Engineer: A helix phenylalanine stands out at this site on the Eco57I restriction-modification methylase domain-containing protein from Escherichia coli. We start with a 91-residue minibinder.

Target: MNLKKYVDYFDCVITNPPWENIKPDSRELDFFEPSMKSMYIDSLREFDDYLSRVLPYSQPKRKFAGWGTNLSRVGAELSLEICNKNGLVAIVMPASFFADEQSYILREKFFNSGRIDCINYYPAEAKLFGGADVSSCSFIFNKGESLNDNIQLSVYDEKT

Starting binder: GYYVITVTLKLAADGDKLKLEDITVSSSKSKIKSVEIKKDGNEVIIEVETDDSTLTVNVKGLKNKYVGIIIIYEKHEEGKPASKEIVKPPV

A model of the two together, with the target as the first chain:
């Protein structure tokens, strides 16, 4: 798919991207025959290399053992790129997106490309996203020039 | 029960420093406990005690200087130890 064709294309992007890292899974490696293990790893390398070229802000400052691309950052950058001027992105991400060093350049690109009006945090203790014990957030991004620099922050808790 | 929420705003080291007048924190049901600017001017710490989960942080010029947001969430329930969650993973 030619990503350039869809730059600034959609008025609204709503997404919850996968949060997985691109890396060999040891359980899958144990399942494969030797020739399939090589093909599996080569396929992951090719995919990672492609994403690094076309979605460079998703990339970490450094990779460990050659790996470090996280699909949540990939999905976030893609959503930003395909969103139209004055369009909107609604996205669910790991809560660490707004704090960790690996996401720094992507956060900077978001803030230079528009505004984030609302950030909602969902504590891991709420168990809102299937058996994973990982805090999450959702945010609304408005692409384009911004006159509003307010940030509304909410911490969501399950009411009893 | 009630929450103590600590919001840390991290800023780029090469930009203008934030001043207290640039920061407004409001909520109809929250008390602002403290607002602190670190000596280097690159970090603002806002501590809020609230009985609801919504607050507004208004920072002038923030989008051009923003590096990150760190949330410390402390839930206080009667008869239970306070639970604490840090949205920044350990280094």
């Amino acid at each position: 798919m030619n990503l350039k064709k869809y730059v600034d294309y959609f008025d609204c992007v709503i997404t919850n991207p996968p949060w997985e890292n691109i890396k060999p899974d040891s359980r899958e490696l144990d399942f494969f025959e030797p020739s399939m293990k090589s093909m599996y790893i080569d396929s992951l390398r090719e995919f990672d290399d492609y994403l690094s070229r076309v979605l460079p802000y998703s990339q970490p400052k450094r990779k460990f053992a050659g790996w470090g691309t996280n699909l949540s950052r990939v999905g976030a950058e893609l959503s930003l790129e395909i969103c139209n001027k004055n369009g909107l992105v609604a996205i669910v991400m790991p809560a660490s997106f707004f704090a960790d060093e690996q996401s720094y350049i992507l956060r900077e690109k978001f803030f230079n490309s528009g505004r984030i009006d609302c950030i909602n945090y969902y504590p891991a203790e709420a168990k809102l996203f299937g058996g994973a014990d990982v805090s999450s957030c959702s945010f609304i991004f408005n692409k384009g020039e911004s006159l509003n620099d307010n940030i509304q922050l909410s911490v969501y808790d399950e009411k009893t | 029960g009630y929450y103590v929420i600590t919001v840390t705003l991290k800023l780029a080291a090469d930009g203008d420093k934030l001043k207290l007048e640039d920061i407004t924190v409001s909520s109809s049901k929250s008390k602002i406990k403290s607002v602190e600017i670190k000596k280097d001017g690159n970090e603002v710490i806002i501590e809020v005690e609230t009985d609801d989960s919504t607050l507004t942080v208004n920072v002038k010029g923030l989008k051009n200087k923003y590096v990150g947001i760190i949330i410390i969430y402390e839930k206080h329930e009667e008869g239970k130890p306070a639970s604490k969650e840090i949205v920044k993973p350990p280094v």

Analyst: That is the target's Phe98, which meets binder Ile69. No binding was measured; every structure and outcome here is a model's prediction.

Engineer: Predict the consequence of the binder changes N58S+G68S+P89A for target engagement.

Analyst: Probably stronger engagement, so this becomes the running best. Ser68 rests on target Ala99, where glycine offered no side chain, and loop residue Ala89 reaches target Asp100. Ser58 brushes the target's Ile151 and Gln152. Small side chains may fit well here, but none earns the credit alone.

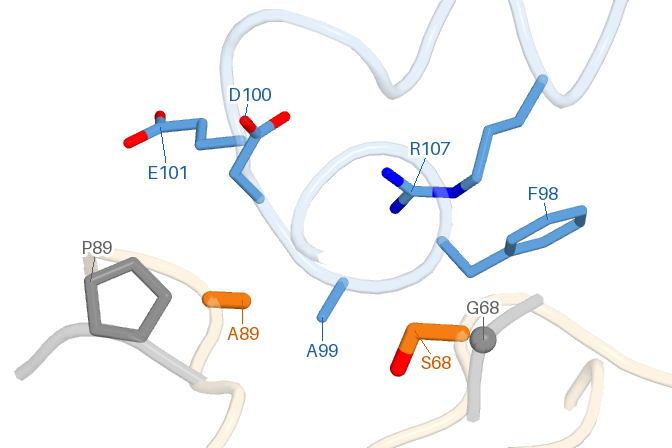
P89A and G68S near target Ala99 and Asp100, with old side chains gray, new ones orange and target residues blue. These views use one predicted model apiece and draw its polar contacts as dashes; the text follows the consensus of the predictions, so the two can differ.

Engineer: Is Y73F+E85W expected to increase affinity?

Analyst: No, a decrease is expected. Without its hydroxyl, binder residue 73 loses hydrogen bonds to target Glu125 and Asp157. Trp85 gives up glutamate's bonds to target Ser135 and the Ala124 backbone. This patch seems to need polar partners.

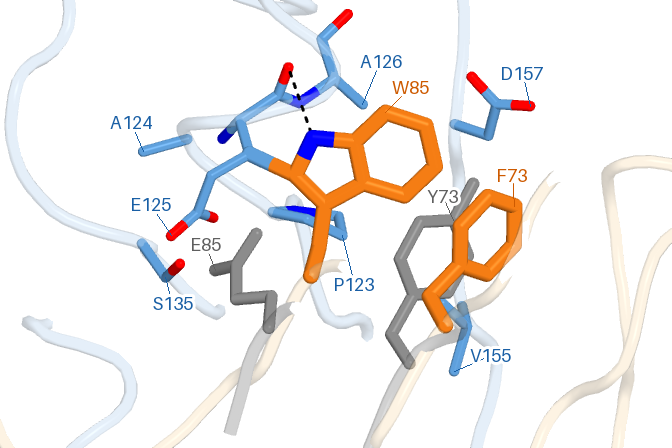
E85W and Y73F near target Ala124, Glu125, Ser135 and Asp157.

Engineer: Describe the change in predicted affinity from K60R+I69A+V91A.

Analyst: Predicted affinity falls sharply, and the model cannot place the binder reliably. Binder Ile69 had lain against target Phe98 and Leu153, while Lys60 and Val91 contributed little contact. Without a trustworthy structure, the cause stays open.

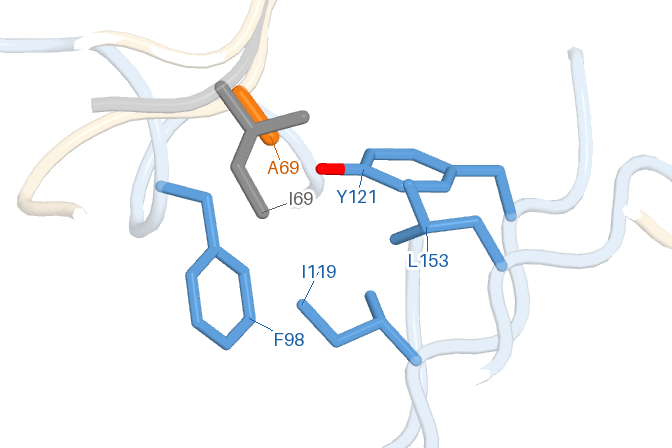
I69A with target Phe98 and Leu153.

Engineer: Does V59D+V87Y improve recognition of the target?

Analyst: No, predicted recognition worsens. Tyr87 trades target Ala95 for Pro123 and Val155. Asp59 loses valine's backbone bond to target Ile151, and binder Leu55 and Val57 lose their backbone pairing too. Aspartate favors strands poorly, which may loosen this edge.

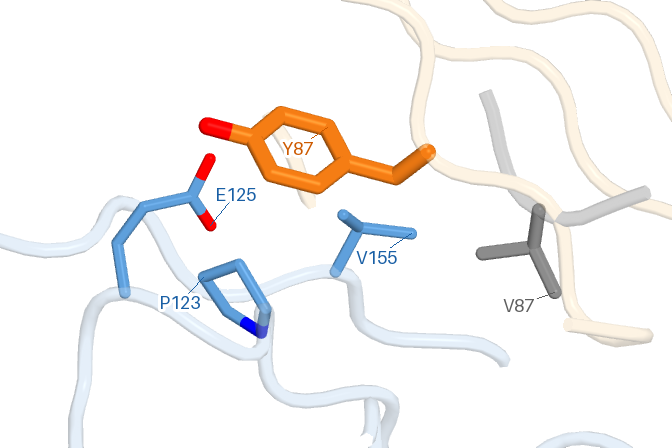
V87Y near target Pro123 and Val155.

Engineer: I only have budget for variants predicted to improve binding. Does S53A+E85D qualify?

Analyst: It doesn't; predicted binding goes down. Loop residue Ala53 settles against target Asp157. The shorter Asp85 keeps glutamate's hydrogen bonds but no longer lies against target Ala124, so reach may matter as well as charge.

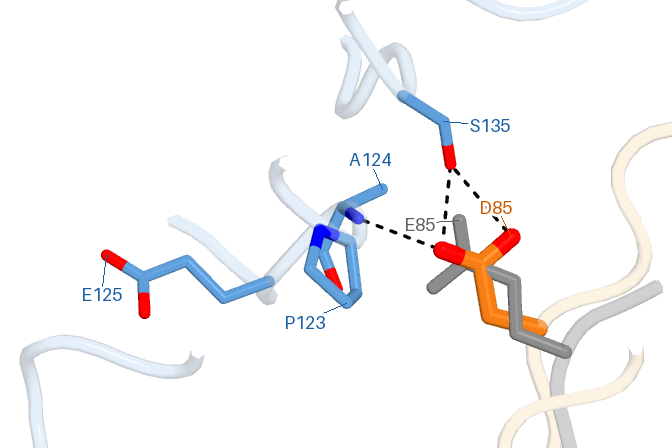
E85D near target Pro123, Ala124 and Ser135.

Engineer: Relative to the running best, is T54N+K88S a tighter or looser binder?

Analyst: Tighter, by prediction, and both changes carry forward. Asn54 keeps threonine's contact with target Tyr156, and its amide adds a hydrogen bond to the Asp157 backbone, a plausible source of the gain. Ser88, like lysine, only skims the target. Binder Val87 gains contact with target Pro123, while binder Glu85 loses its bond to target Ser135.

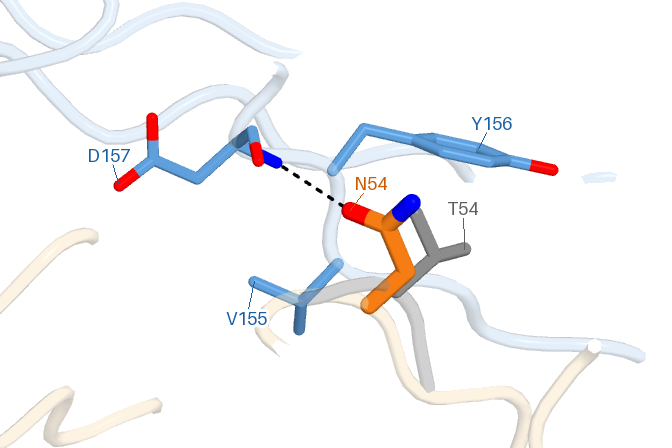
T54N beside target Tyr156 and Asp157.

Engineer: What should L20K+V59I+Y66P do to engagement?

Analyst: Probably strengthen it, making this the running best. Ile59 retains the backbone bond to target Ile151 and now nestles against that residue, perhaps thanks to its extra carbon. Pro66 meets target Phe111 as tyrosine did, and position 20 remains off the interface. Binder Ile5 and Val7 also gain hydrophobic contacts with target Val155 and Leu153.

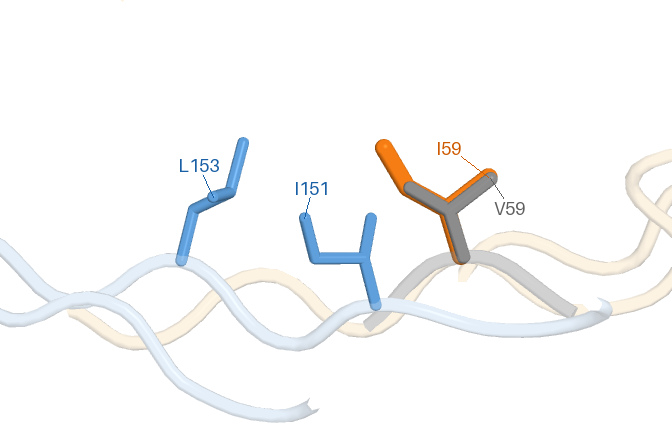
V59I beside target Ile151 and Leu153.

Engineer: Should we expect higher affinity from S53Q+P90K?

Analyst: No, a large decrease is expected. Both loop positions touch the target only lightly, before and after. Binder Ile5 and Val7 lose their hydrophobic contacts, but the local contacts don't explain so large a drop.

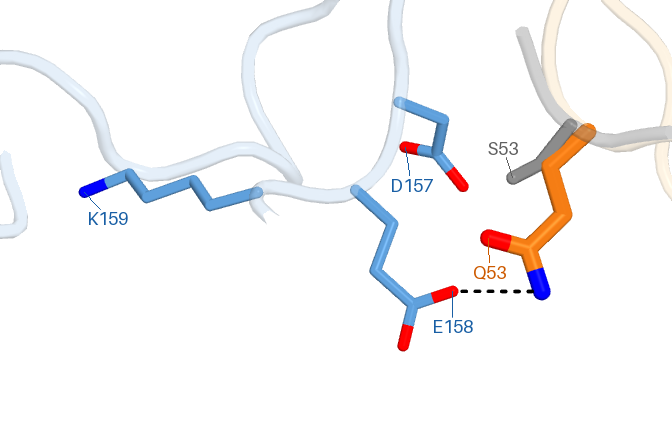
S53Q near target Asp157 and Lys159.

Engineer: How does predicted affinity respond to V67F+I69W?

Analyst: It falls. Phe67 leaves target Tyr104 for Phe98, Phe111 and Ile119, while Trp69 spreads across target Ala95, Ala99, Ile119 and Cys137 as well as isoleucine's partners. The binder shifts, and its Val7 and Asn54 lose packing. The rings may be too bulky together, despite the added contacts.

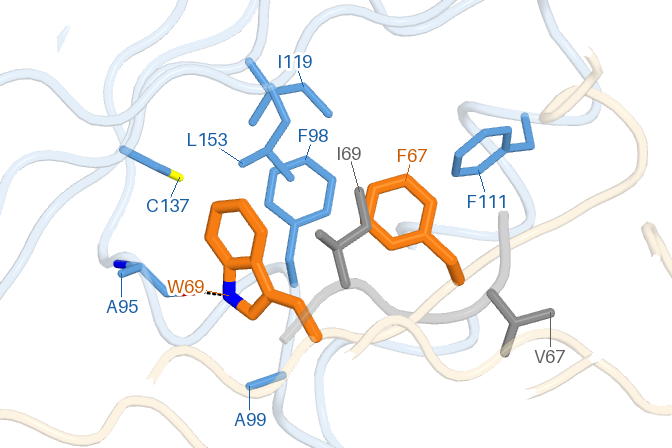
I69W and V67F around target Phe98, Phe111 and Ile119.

Engineer: Does L62P+Y73W confer better recognition?

Analyst: No, predicted recognition is much worse. Binder Leu62 paired with the backbone of target Asp149 and lay against Asn150 and Ile151. Proline, which has no backbone NH, loses all of that. Trp73 still covers target Pro123 and Val155 but drops the Asp157 hydrogen bond. Either loss could matter.

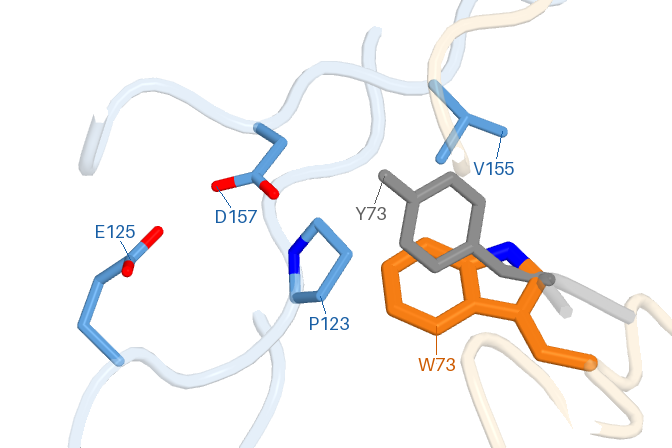
Y73W near target Pro123, Val155 and Asp157.

Engineer: Does V7M+S58G+S68R earn a place in my budget?

Analyst: It doesn't; predicted binding is about flat, so the running best stays. Met7 meets target Leu153 as valine did. Gly58 loses serine's hydrogen bond to target Gln152. Arg68 bonds to the target's Ala99 backbone but brings positive charge near its Arg107. Gains and losses may cancel.

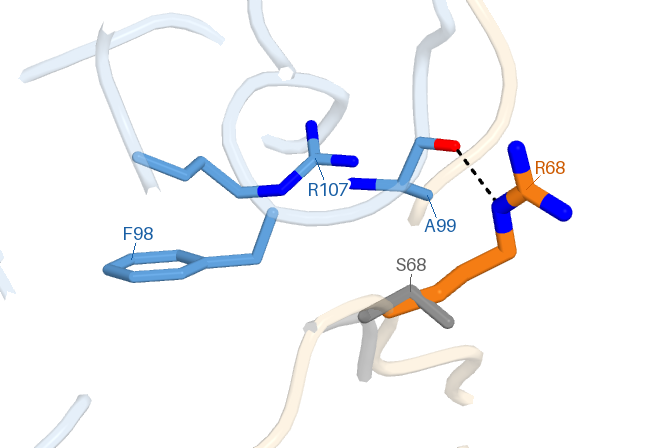
S68R near target Ala99 and Arg107.

Engineer: Is L9F+N54L+S88A tighter or looser than the running best?

Analyst: Looser, in the model. Phe9 gains packing on target Ile151 and Leu153, and Ala88 on target Ala95. Leu54 stays against target Tyr156, but its nonpolar side chain cannot bond to the Asp157 backbone. That loss may outweigh the added packing.

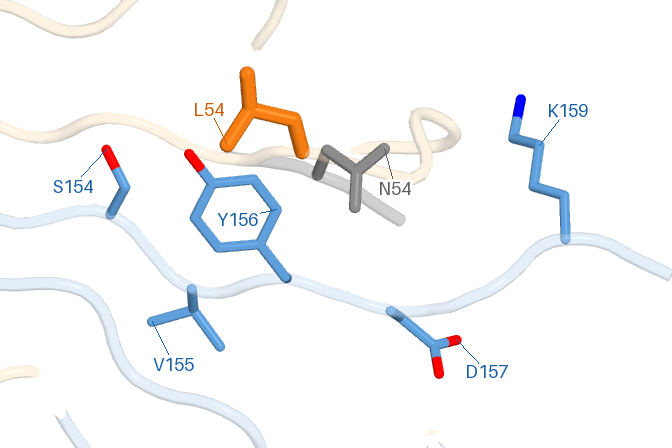
N54L beside target Tyr156 and Asp157.

Engineer: Predict the effect of L9M+K65Y+I71Y on engagement.

Analyst: Probably far weaker engagement. Met9 loses leucine's faint contact. Tyr65 keeps target Phe111 but swaps Asn112 for Asn148 and Ile151. Tyr71 extends from target Tyr121 onto Val155, which binder Ile5 and Tyr73 no longer contact. The new ring may crowd its neighbors.

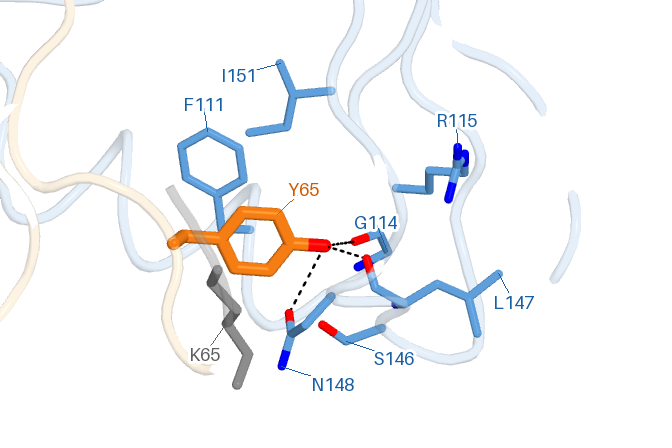
K65Y near target Phe111, Asn148 and Ile151.

Engineer: Is an affinity increase expected from D52N+S53V+P66A?

Analyst: No, a decrease is expected. Position 52 makes no lasting contact either way, and Val53, like serine, only grazes the target. Ala66 barely reaches target Phe111, where proline's ring sat snugly. Binder Tyr73 also loses its bond to target Asp157, so the cause may be shared.

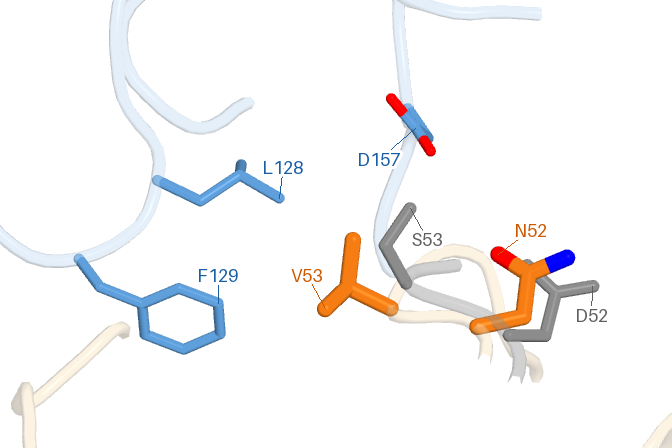
S53V and D52N with target Leu128, Phe129 and Asp157.

Engineer: Describe how predicted affinity moves with S68W+I71M+E85V.

Analyst: It falls steeply. Trp68 covers target Ala99, Glu101 and Tyr104, which is more than serine reached, and Met71 adds target Val155. Val85, however, forfeits glutamate's hydrogen bonds to target Ser135 and the Ala124 backbone. Extra nonpolar surface apparently fails to compensate.

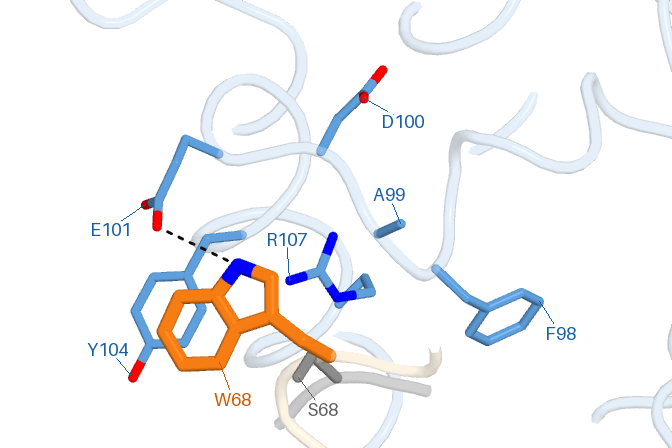
S68W near target Ala99, Glu101 and Tyr104.

Engineer: Is recognition improved by S58N+I70T+S88P?

Analyst: No, predicted recognition worsens. Asn58 preserves the bond to target Gln152, position 70 remains marginal, and Pro88 presses on target Ala99 and Asp100. Binder Ile59 and Ile69 lose packing on target Ile151 and Leu153, respectively, perhaps because the stiffer loop reseats the binder.

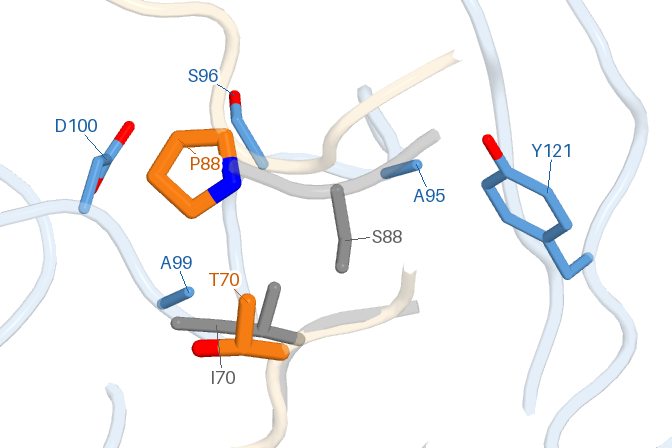
S88P and I70T near target Ala99 and Asp100.

Engineer: Would E85R+P90F qualify for my budget?

Analyst: It wouldn't; predicted binding goes down. Arg85 forms a salt bridge with target Asp157, but binder Lys75 loses its own, and glutamate's hydrogen bonds disappear. Phe90 finds target Val134, where proline only skimmed Asp100. Reversing the charge removes glutamate's likely repulsion with target Glu125, yet seems to cost more than it gains.

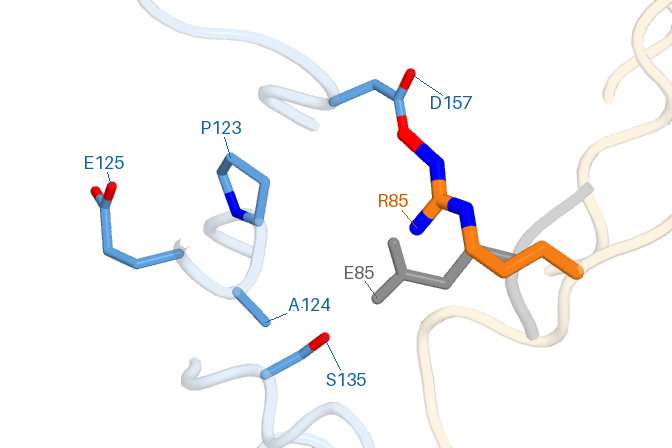
E85R near target Ala124, Glu125, Ser135 and Asp157.

Engineer: Against the running best, is I69A+V87L tighter or looser?

Analyst: Neither; predicted affinity roughly matches, and the running best stays. Ala69 loses side-chain contact with target Phe98 but keeps the backbone bond. Leu87 adds target Ser135 and Val155 to valine's Tyr121 and Pro123, possibly compensating. So I69A need not cause the collapse seen in the earlier step.

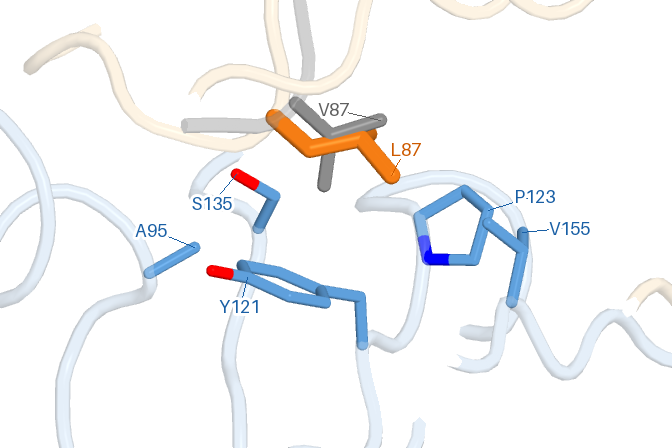
V87L near target Tyr121, Pro123, Ser135 and Val155.

Engineer: Which design is best overall?

Analyst: The one carrying L20K+T54N+N58S+V59I+Y66P+G68S+K88S+P89A. It is predicted to bind far better than the start, with a confidently modelled interface.

Final binder: GYYVITVTLKLAADGDKLKKEDITVSSSKSKIKSVEIKKDGNEVIIEVETDDSNLTVSIKGLKNKPVSIIIIYEKHEEGKPASKEIVSAPV

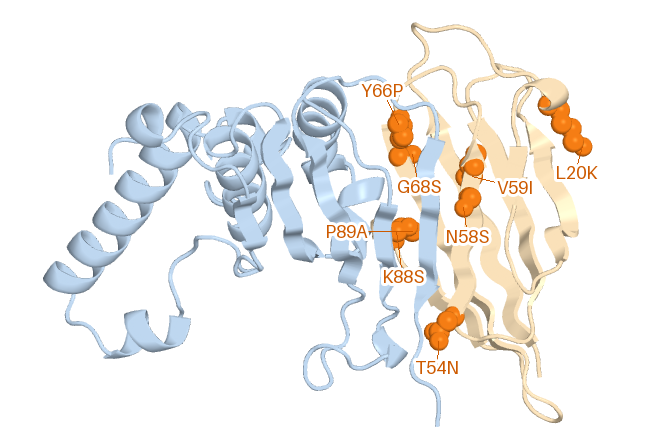
The final complex, target pale blue and binder pale orange, with side chains that differ from the start as orange spheres.

Engineer: What does this target want from a binder?

Analyst: The predictions favor an unbroken run of backbone pairing, from binder Leu55 to Leu62, along target Asp149 to Val155. Moderate hydrophobic side chains support it: binder Ile59 and Leu62 on target Ile151, Val7 on Leu153, and Ile5 on Val155. Across the neighboring surface, binder Pro66 meets target Phe111, Val67 meets Tyr104, Ile69 meets Phe98, and Ile71 and Val87 meet Tyr121.

They also favor polar groups with suitable reach: binder Asn54, Tyr73 and Lys75 around target Asp157, and binder Glu85 at target Ala124 and Ser135. Designs fare worse with aspartate at binder position 59, proline at 62, large rings at 67 and 69 together or at 71, or replacements for Tyr73 or Glu85. Since the changes always come in groups, these preferences remain inferences.